Client: The target is a luciferase family protein from Pedobacter: MLALVYDSLLKLHLIVFQPEKLNWFDELEEEISKWEGTTIQLHKFGGTQFNFQHKELGHLHSNGVLDILFNRKLKAELIADGRASEHHVFIKSGWVSFQIKAHADVKKALELMQLAYQRTHK

The starting minibinder is: MKTPQEQRKAHIKELEQIQKMLLEDRRKNGATPELRMAIVLNALALQIAVIVDEIGTAIEKAAQ

This is the structural model for those sequences.
């Protein structure tokens, strides 16, 4: 319940004070929704969850943090290259975080999501 | 007659169906400013409906 309340406040803040970020998140969500086998749903803690064939690819929090699941080897490469950062909670997992702070970050977020998507096909 | 819990659950399901319709419209036809706002407002309404249902369930359980 607390996480959902927090995300609801973040959404309200977006609507009132940061509507341009809604455009950025919407572009990301729209593009991913067109990929074969993907679905989008409300995440259990608020925000948007992206799935491929009922498996979670990642989720976008309403503060712009995109969490994406990789294998640990690829995670290490992405962090070393500065393309993503360690997940603040699941440090020993394949989860990475990427902050969307500007419109240009949408393309970078798409590239990371595309990489996760392609890995589920292999 | 529906119980309050059944009414809250039904409302959540209605908002879920609306969200699915809005997201499918965006996928097929692209976003307009109106559609983007509708998507976020409905998502917020759905989150609030879930919160209200959790609170209502807790109150009903405490009254037992």
């Amino acid at each position: 319940m607390l996480a959902l309340v927090y995300d609801s406040l973040l959404k309200l803040h977006l609507i009132v004070f940061q509507p341009e970020k809604l455009n950025w998140f919407d572009e990301l969500e729209e593009e991913i929704s067109k990929w074969e086998g993907t679905t989008i749903q409300l995440h259990k803690f608020g925000g948007t969850q992206f799935n491929f064939q009922h498996k979670e690819l990642g989720h976008l929090h309403s503060n712009g943090v995109l969490d994406i699941l990789f294998n640990r080897k690829l995670k290490a490469e992405l962090i070393a290259d500065g393309r993503a950062s360690e997940h603040h909670v699941f440090i020993k997992s394949g989860w990475v975080s990427f902050q969307i702070k500007a419109h240009a970050d949408v393309k970078k977020a798409l590239e990371l999501m595309q990489l996760a998507y392609q890995r589920t096909h292999k | 007659m529906k119980t309050p819990q059944e009414q809250r659950k039904a409302h959540i399901k209605e908002l879920e169906q609306i969200q699915k319709m809005l997201l499918e419209d965006r996928r097929k036809n692209g976003a307009t400013p109106e559609l983007r706002m509708a998507i976020v407002l409905n998502a917020l309404a759905l989150q609030i409906a879930v919160i209200v249902d959790e609170i209502g369930t807790a109150i009903e359980k405490a009254a037992q």

Consultant: Every structure and binding outcome here comes from computation rather than measurement.

Client: Which direction does binding move with the binder edit Gln19Tyr?

Consultant: Upward, in the prediction. Gln19, on the binder's first helix, has no lasting contact, whereas tyrosine lies against target Gln41 and Leu42. Its ring probably covers strand surface that glutamine leaves unused. This candidate becomes the reference, the design that further edits build on.

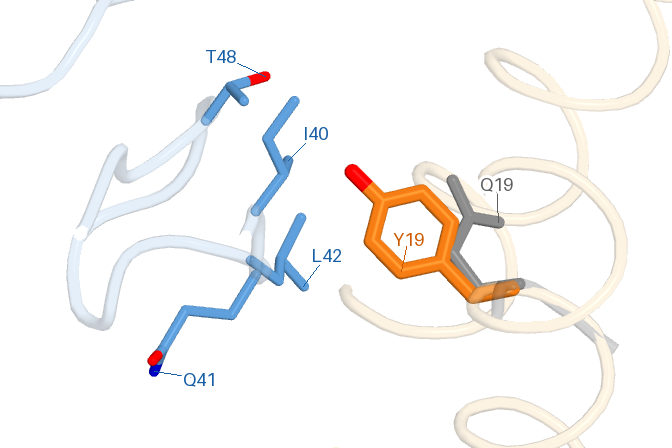
Gln19Tyr beside target Ile40, Gln41, Leu42 and Thr48, with the old side chain gray, the new one orange and target residues blue. These views use one predicted model apiece and draw its polar contacts as dashes; the text counts only contacts that most of the models share.

Client: True or false: compared with the reference, Arg26Glu+Arg27Gly+Ile51Met changes binding very little.

Consultant: False; predicted binding deteriorates sharply, and no reliable pose emerges. In the reference, binder Arg26 forms salt bridges with target Asp26 and Glu29, Arg27 meets target Ser33, and Ile51 covers target Met1, Leu4 and Val5. Reversing a charge beside those acids plausibly causes repulsion, though any of the edits could contribute.

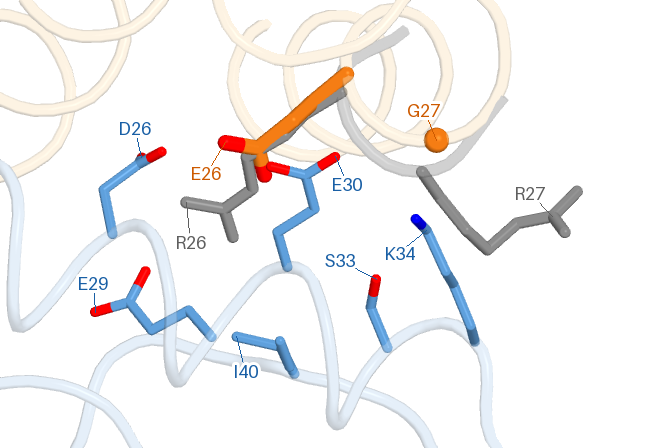
Arg26Glu+Arg27Gly laid onto the earlier pose, near target Asp26, Glu29, Glu30 and Ser33.

Client: Is Ala31Arg+Met37Gln+Ala43Asn tolerated without loss of affinity?

Consultant: Yes, and predicted affinity even improves. In the binder's loop, Ala31 only grazes target Asp26 and Glu30; arginine forms salt bridges with both and hydrogen-bonds to target Asn23. On the second helix, Gln37 has less contact with target Ile15 than methionine, while Asn43 sits more fully against target Lys11 and Leu42 than alanine. Charge pairing is an appealing explanation, but it isn't isolated. All three edits enter the reference.

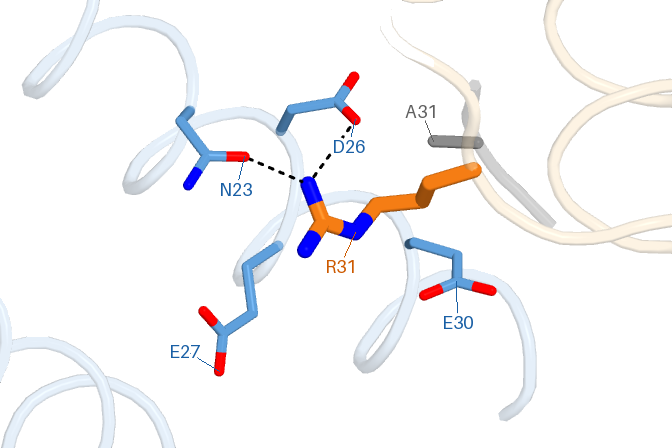
Ala31Arg with target Asn23, Asp26, Glu27 and Glu30.

Client: Can I order Gly30Arg+Arg36Tyr+Gln47Tyr without worrying about losing binding?

Consultant: No, binding is expected to drop steeply, with no dependable placement of the binder. In the reference, binder Gln47 hydrogen-bonds to target Asp7, Ser8 and the Gly47 backbone, and binder Arg36 to target Asn23; Gly30 just brushes target Glu30. Bulky tyrosines may be unable to reproduce those bonds.

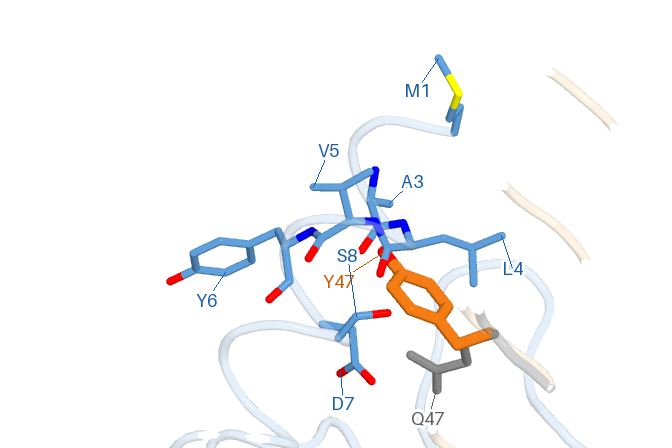
Gln47Tyr laid onto the earlier pose, near target Leu4, Asp7 and Ser8.

Client: Summarise the binding consequence of Leu41Gln+Glu54Asn.

Consultant: Essentially unaltered binding is predicted. Binder position 41 loses its faint contact with target Ile15, and position 54 skims target Met1 either way. Both seem peripheral, and the reference stays.

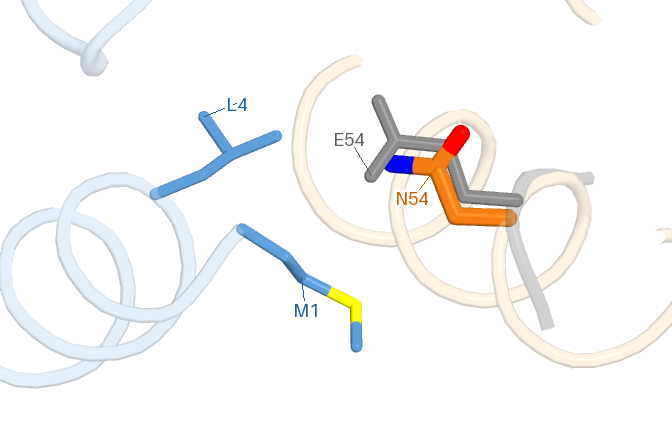
Glu54Asn with target Met1 and Leu4.

Client: Comment on whether Arg31Asp+Val40Ala+Leu44Ile favours or disfavours binding.

Consultant: It strongly disfavours modelled binding. Binder Asp31 puts negative charge beside target Asp26 and Glu30, where arginine makes salt bridges. The smaller Ala40 loses target Lys11 but keeps Ile15 and Leu22, while Ile44 retains target Ser8 and Lys11 and adds Leu12. Repulsion is the likeliest cause, though it isn't tested alone.

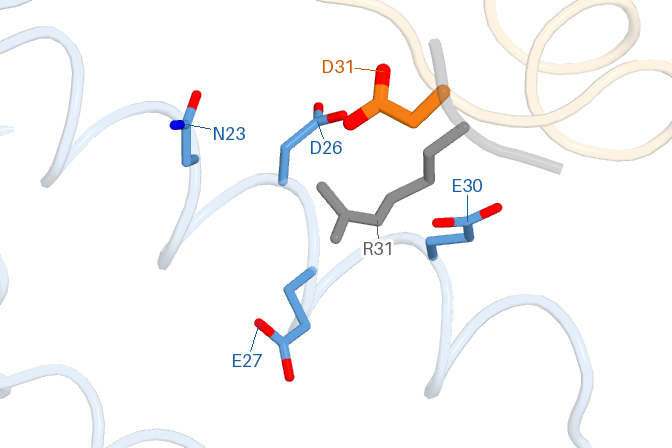
Arg31Asp with target Asn23, Asp26, Glu27 and Glu30.

Client: Which way does binding move with Arg36Asn?

Consultant: Downward, by the prediction. Binder Arg36 stretches along target Leu22, Asn23 and Asp26, hydrogen-bonding to Asn23. Asparagine bonds to the target's Leu22 backbone and still meets Asp26, but loses Asn23. The shorter side chain apparently cannot replace arginine's reach or charge.

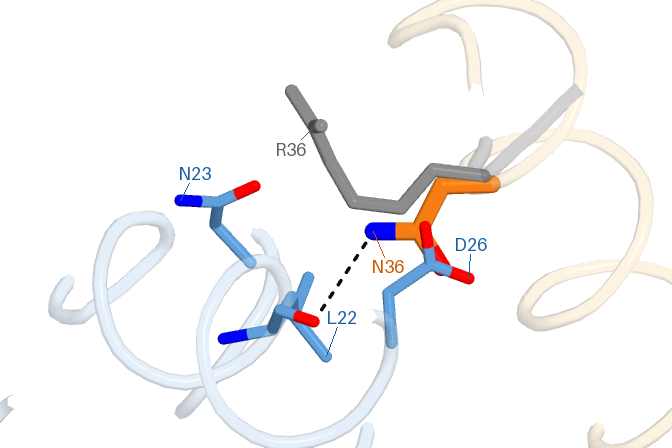
Arg36Asn with target Leu22, Asn23 and Asp26.

Client: True or false: Glu54Met changes binding very little.

Consultant: True, as computed. Methionine rests on target Met1, which glutamate hardly reaches, but binder Ile51 and Ile55 lose their contact with that residue. The gain and loss may cancel, and the edit isn't kept.

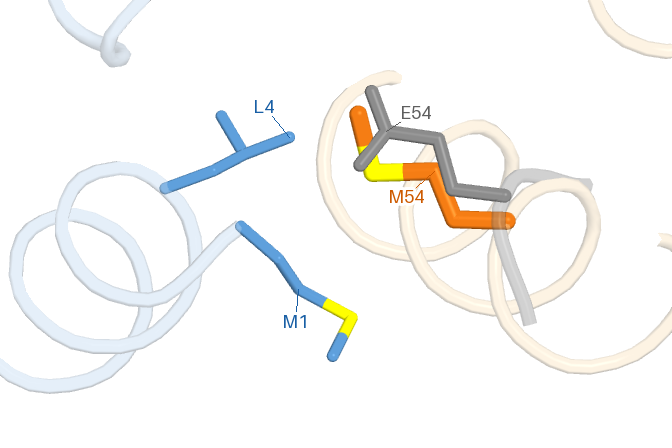
Glu54Met with target Met1 and Leu4.

Client: Is Gln37Glu+Glu54Val tolerated without loss of affinity?

Consultant: Yes, with predicted affinity about unchanged. Binder position 37 gives up marginal contact with target Ile15 and Leu22, while Val54 settles against target Met1. Extra hydrophobic contact there again seems to buy little, so the reference stands.

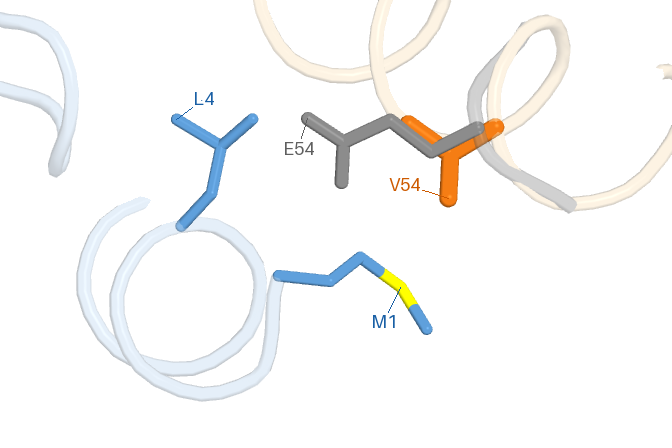
Glu54Val with target Met1 and Leu4.

Client: Can I order Arg36Phe without risking binding?

Consultant: No, predicted binding falls a long way, and no trustworthy pose is found. Phenylalanine's side chain cannot hydrogen-bond to target Asn23 or offer positive charge near target Asp26. Together with the asparagine result, this suggests the site prefers a long, flexible, basic residue.

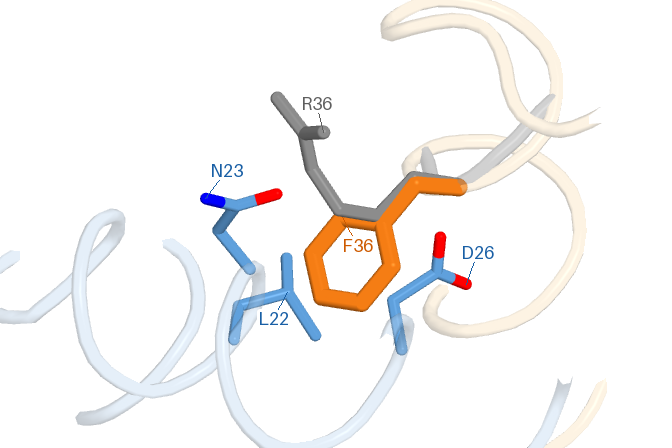
Arg36Phe laid onto the earlier pose, near target Leu22, Asn23 and Asp26.

Client: Sum up what Arg27Ile+Arg36Tyr+Leu46Lys does to binding.

Consultant: Greatly reduced binding is predicted, in a different pose. Binder position 27 moves from target Ser33 to Ile40, Leu42 and Thr48. Position 36 leaves target Asn23 and Asp26 for Lys11 and Ile15, keeping Leu22, and position 46 trades target Leu42 for Leu4. Rearranging charged and hydrophobic groups probably spoils the original fit, but no single edit can be blamed.

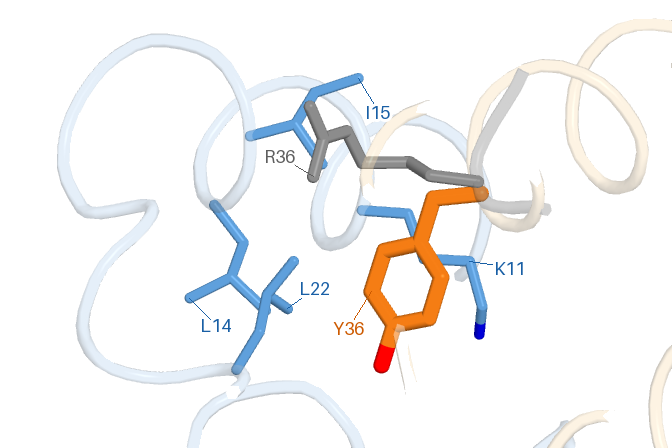
Arg36Tyr with the old binder laid onto the new pose, near target Lys11, Leu14, Ile15 and Leu22.

Client: Does Leu23Met+Val40Ala+Val50Ile favour or disfavour binding?

Consultant: It does neither appreciably in the model, and isn't carried forward. Binder positions 23 and 50 keep target Ile40 and Leu4, respectively. Ala40 loses target Lys11, while binder Leu41 and Leu44 pick up target Ile15, perhaps compensating. This also makes Val40Ala a less likely culprit in the Arg31Asp candidate.

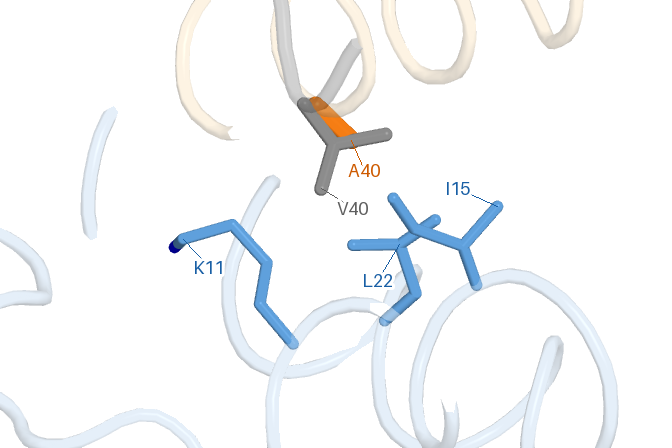
Val40Ala with target Lys11, Ile15 and Leu22.

Client: Which direction does binding take with Arg31His+Ile39Ser+Ile51Tyr?

Consultant: Far downward, in the prediction, with no credible pose to inspect. Histidine, shorter and mostly neutral, would probably forfeit binder Arg31's salt bridges to target Asp26 and Glu30. Tyrosine may crowd Ile51's place against target Met1, Leu4 and Val5. Binder Ile39 scarcely meets target Asp26, though its edit could matter too.

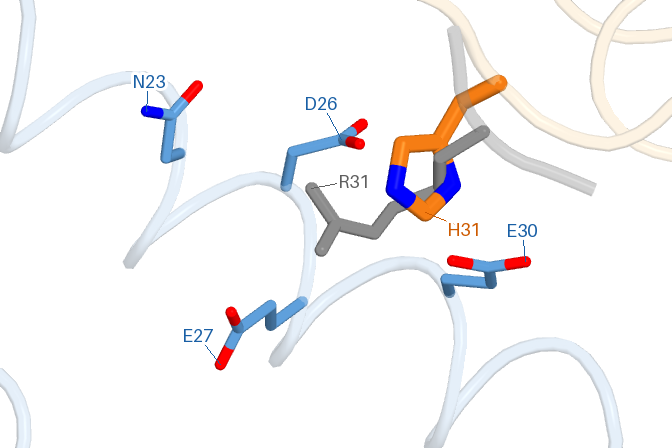
Arg31His with target Asn23, Asp26, Glu27 and Glu30.

Client: True or false: Leu23Phe+Leu44Pro makes little difference to binding.

Consultant: False; computed binding deteriorates severely, and the binder's placement becomes uncertain. Binder Leu44 lies mid-helix against target Ser8 and Lys11, where proline would remove a backbone hydrogen bond and could cause a kink. Phenylalanine might also fit poorly where binder Leu23 meets target Ile40.

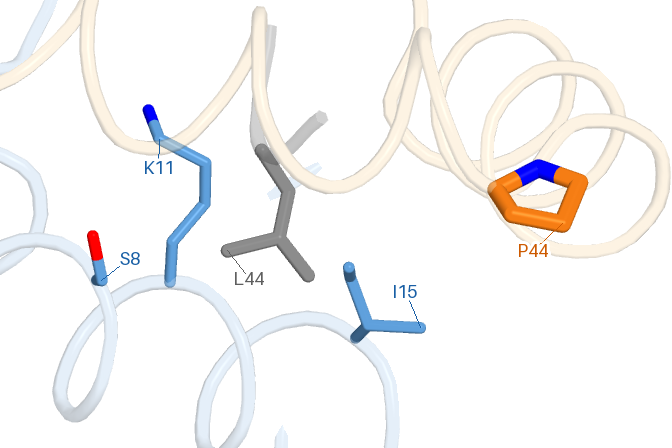
Leu44Pro laid onto the earlier pose, near target Ser8, Lys11 and Ile15.

Client: Is Leu15His+Asn42Ala tolerated without loss of affinity?

Consultant: Yes, and modelled affinity improves, making this the reference. Neither binder position holds a target contact before or after, so direct contacts don't explain it. Elsewhere, binder Asn43 gains hydrogen bonds to target Lys11 and the Gly47 backbone, Leu44 gains target Leu12, and Gln47 loses target Leu4. The helices may seat a little differently.

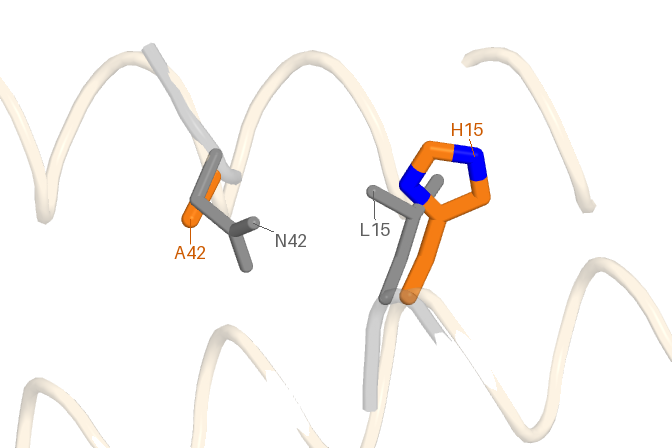
Leu15His+Asn42Ala, with no target residue close enough to be drawn.

Client: Can I order Asn43Val without worrying about losing binding?

Consultant: No, binding is expected to drop heavily. Valine touches target Lys11 and Leu42 but cannot make asparagine's hydrogen bonds to target Lys11 and the Gly47 backbone. Other contacts shift too, with binder Leu23 leaving target Ile40. Hydrophobic contact seems a poor substitute for those bonds.

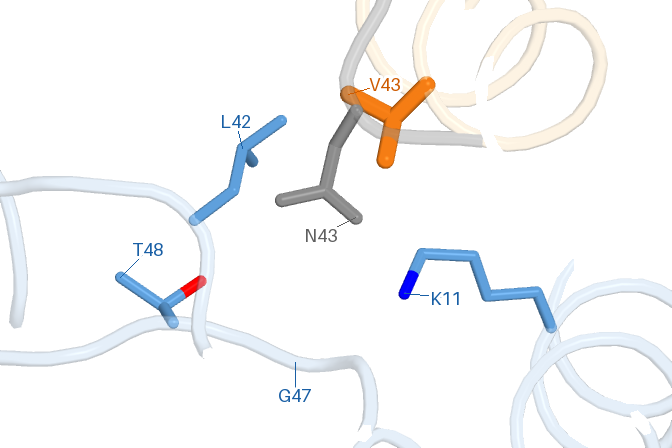
Asn43Val with target Lys11, Leu42, Gly47 and Thr48.

Client: Which design comes out best overall?

Consultant: The one carrying Leu15His+Gln19Tyr+Ala31Arg+Met37Gln+Asn42Ala+Ala43Asn. It is predicted to bind far better than the start, with a confidently modelled interface: MKTPQEQRKAHIKEHEQIYKMLLEDRRKNGRTPELRQAIVLANLALQIAVIVDEIGTAIEKAAQ

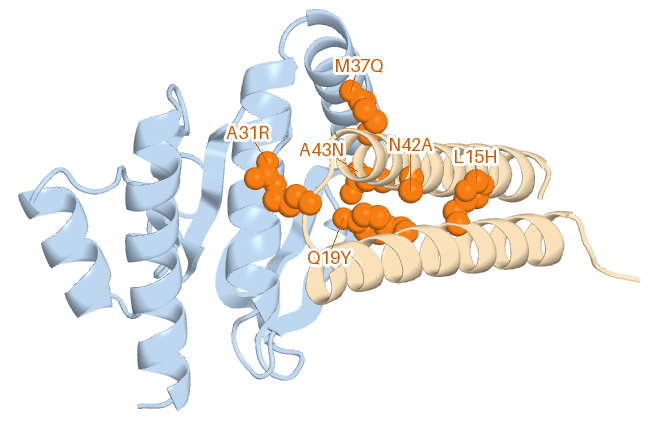
The whole final complex, with the target pale blue, the binder pale orange and side chains that differ from the start as orange spheres.

Client: What does this target want from a binder?

Consultant: The predictions favour long, basic side chains facing the target's acidic helix around Asp26, Glu29 and Glu30, supplied by binder Arg26, Arg31 and Arg36. Only Arg36 is backed by single edits.

They also favour hydrogen-bonding amides at binder Asn43 and Gln47, linking the target's Asp7, Ser8 and Lys11 with its Gly47 backbone; the evidence is more direct for Asn43. Binder Tyr19 adds a ring against the target strand at Gln41, while hydrophobic binder residues at 23, 40, 44, 46, 50 and 51 complete the interface. Binder His15 and Ala42 appear to help indirectly, as a pair.

The edits tried at binder positions 37, 41 and 54 seem tolerated. The predictions argue against acids at 26 or 31, short or aromatic residues at 36, and valine at 43. On the weaker evidence of combined edits, which also underlies the warning on acids, they discourage tyrosine at 47 or 51 and proline within the second helix.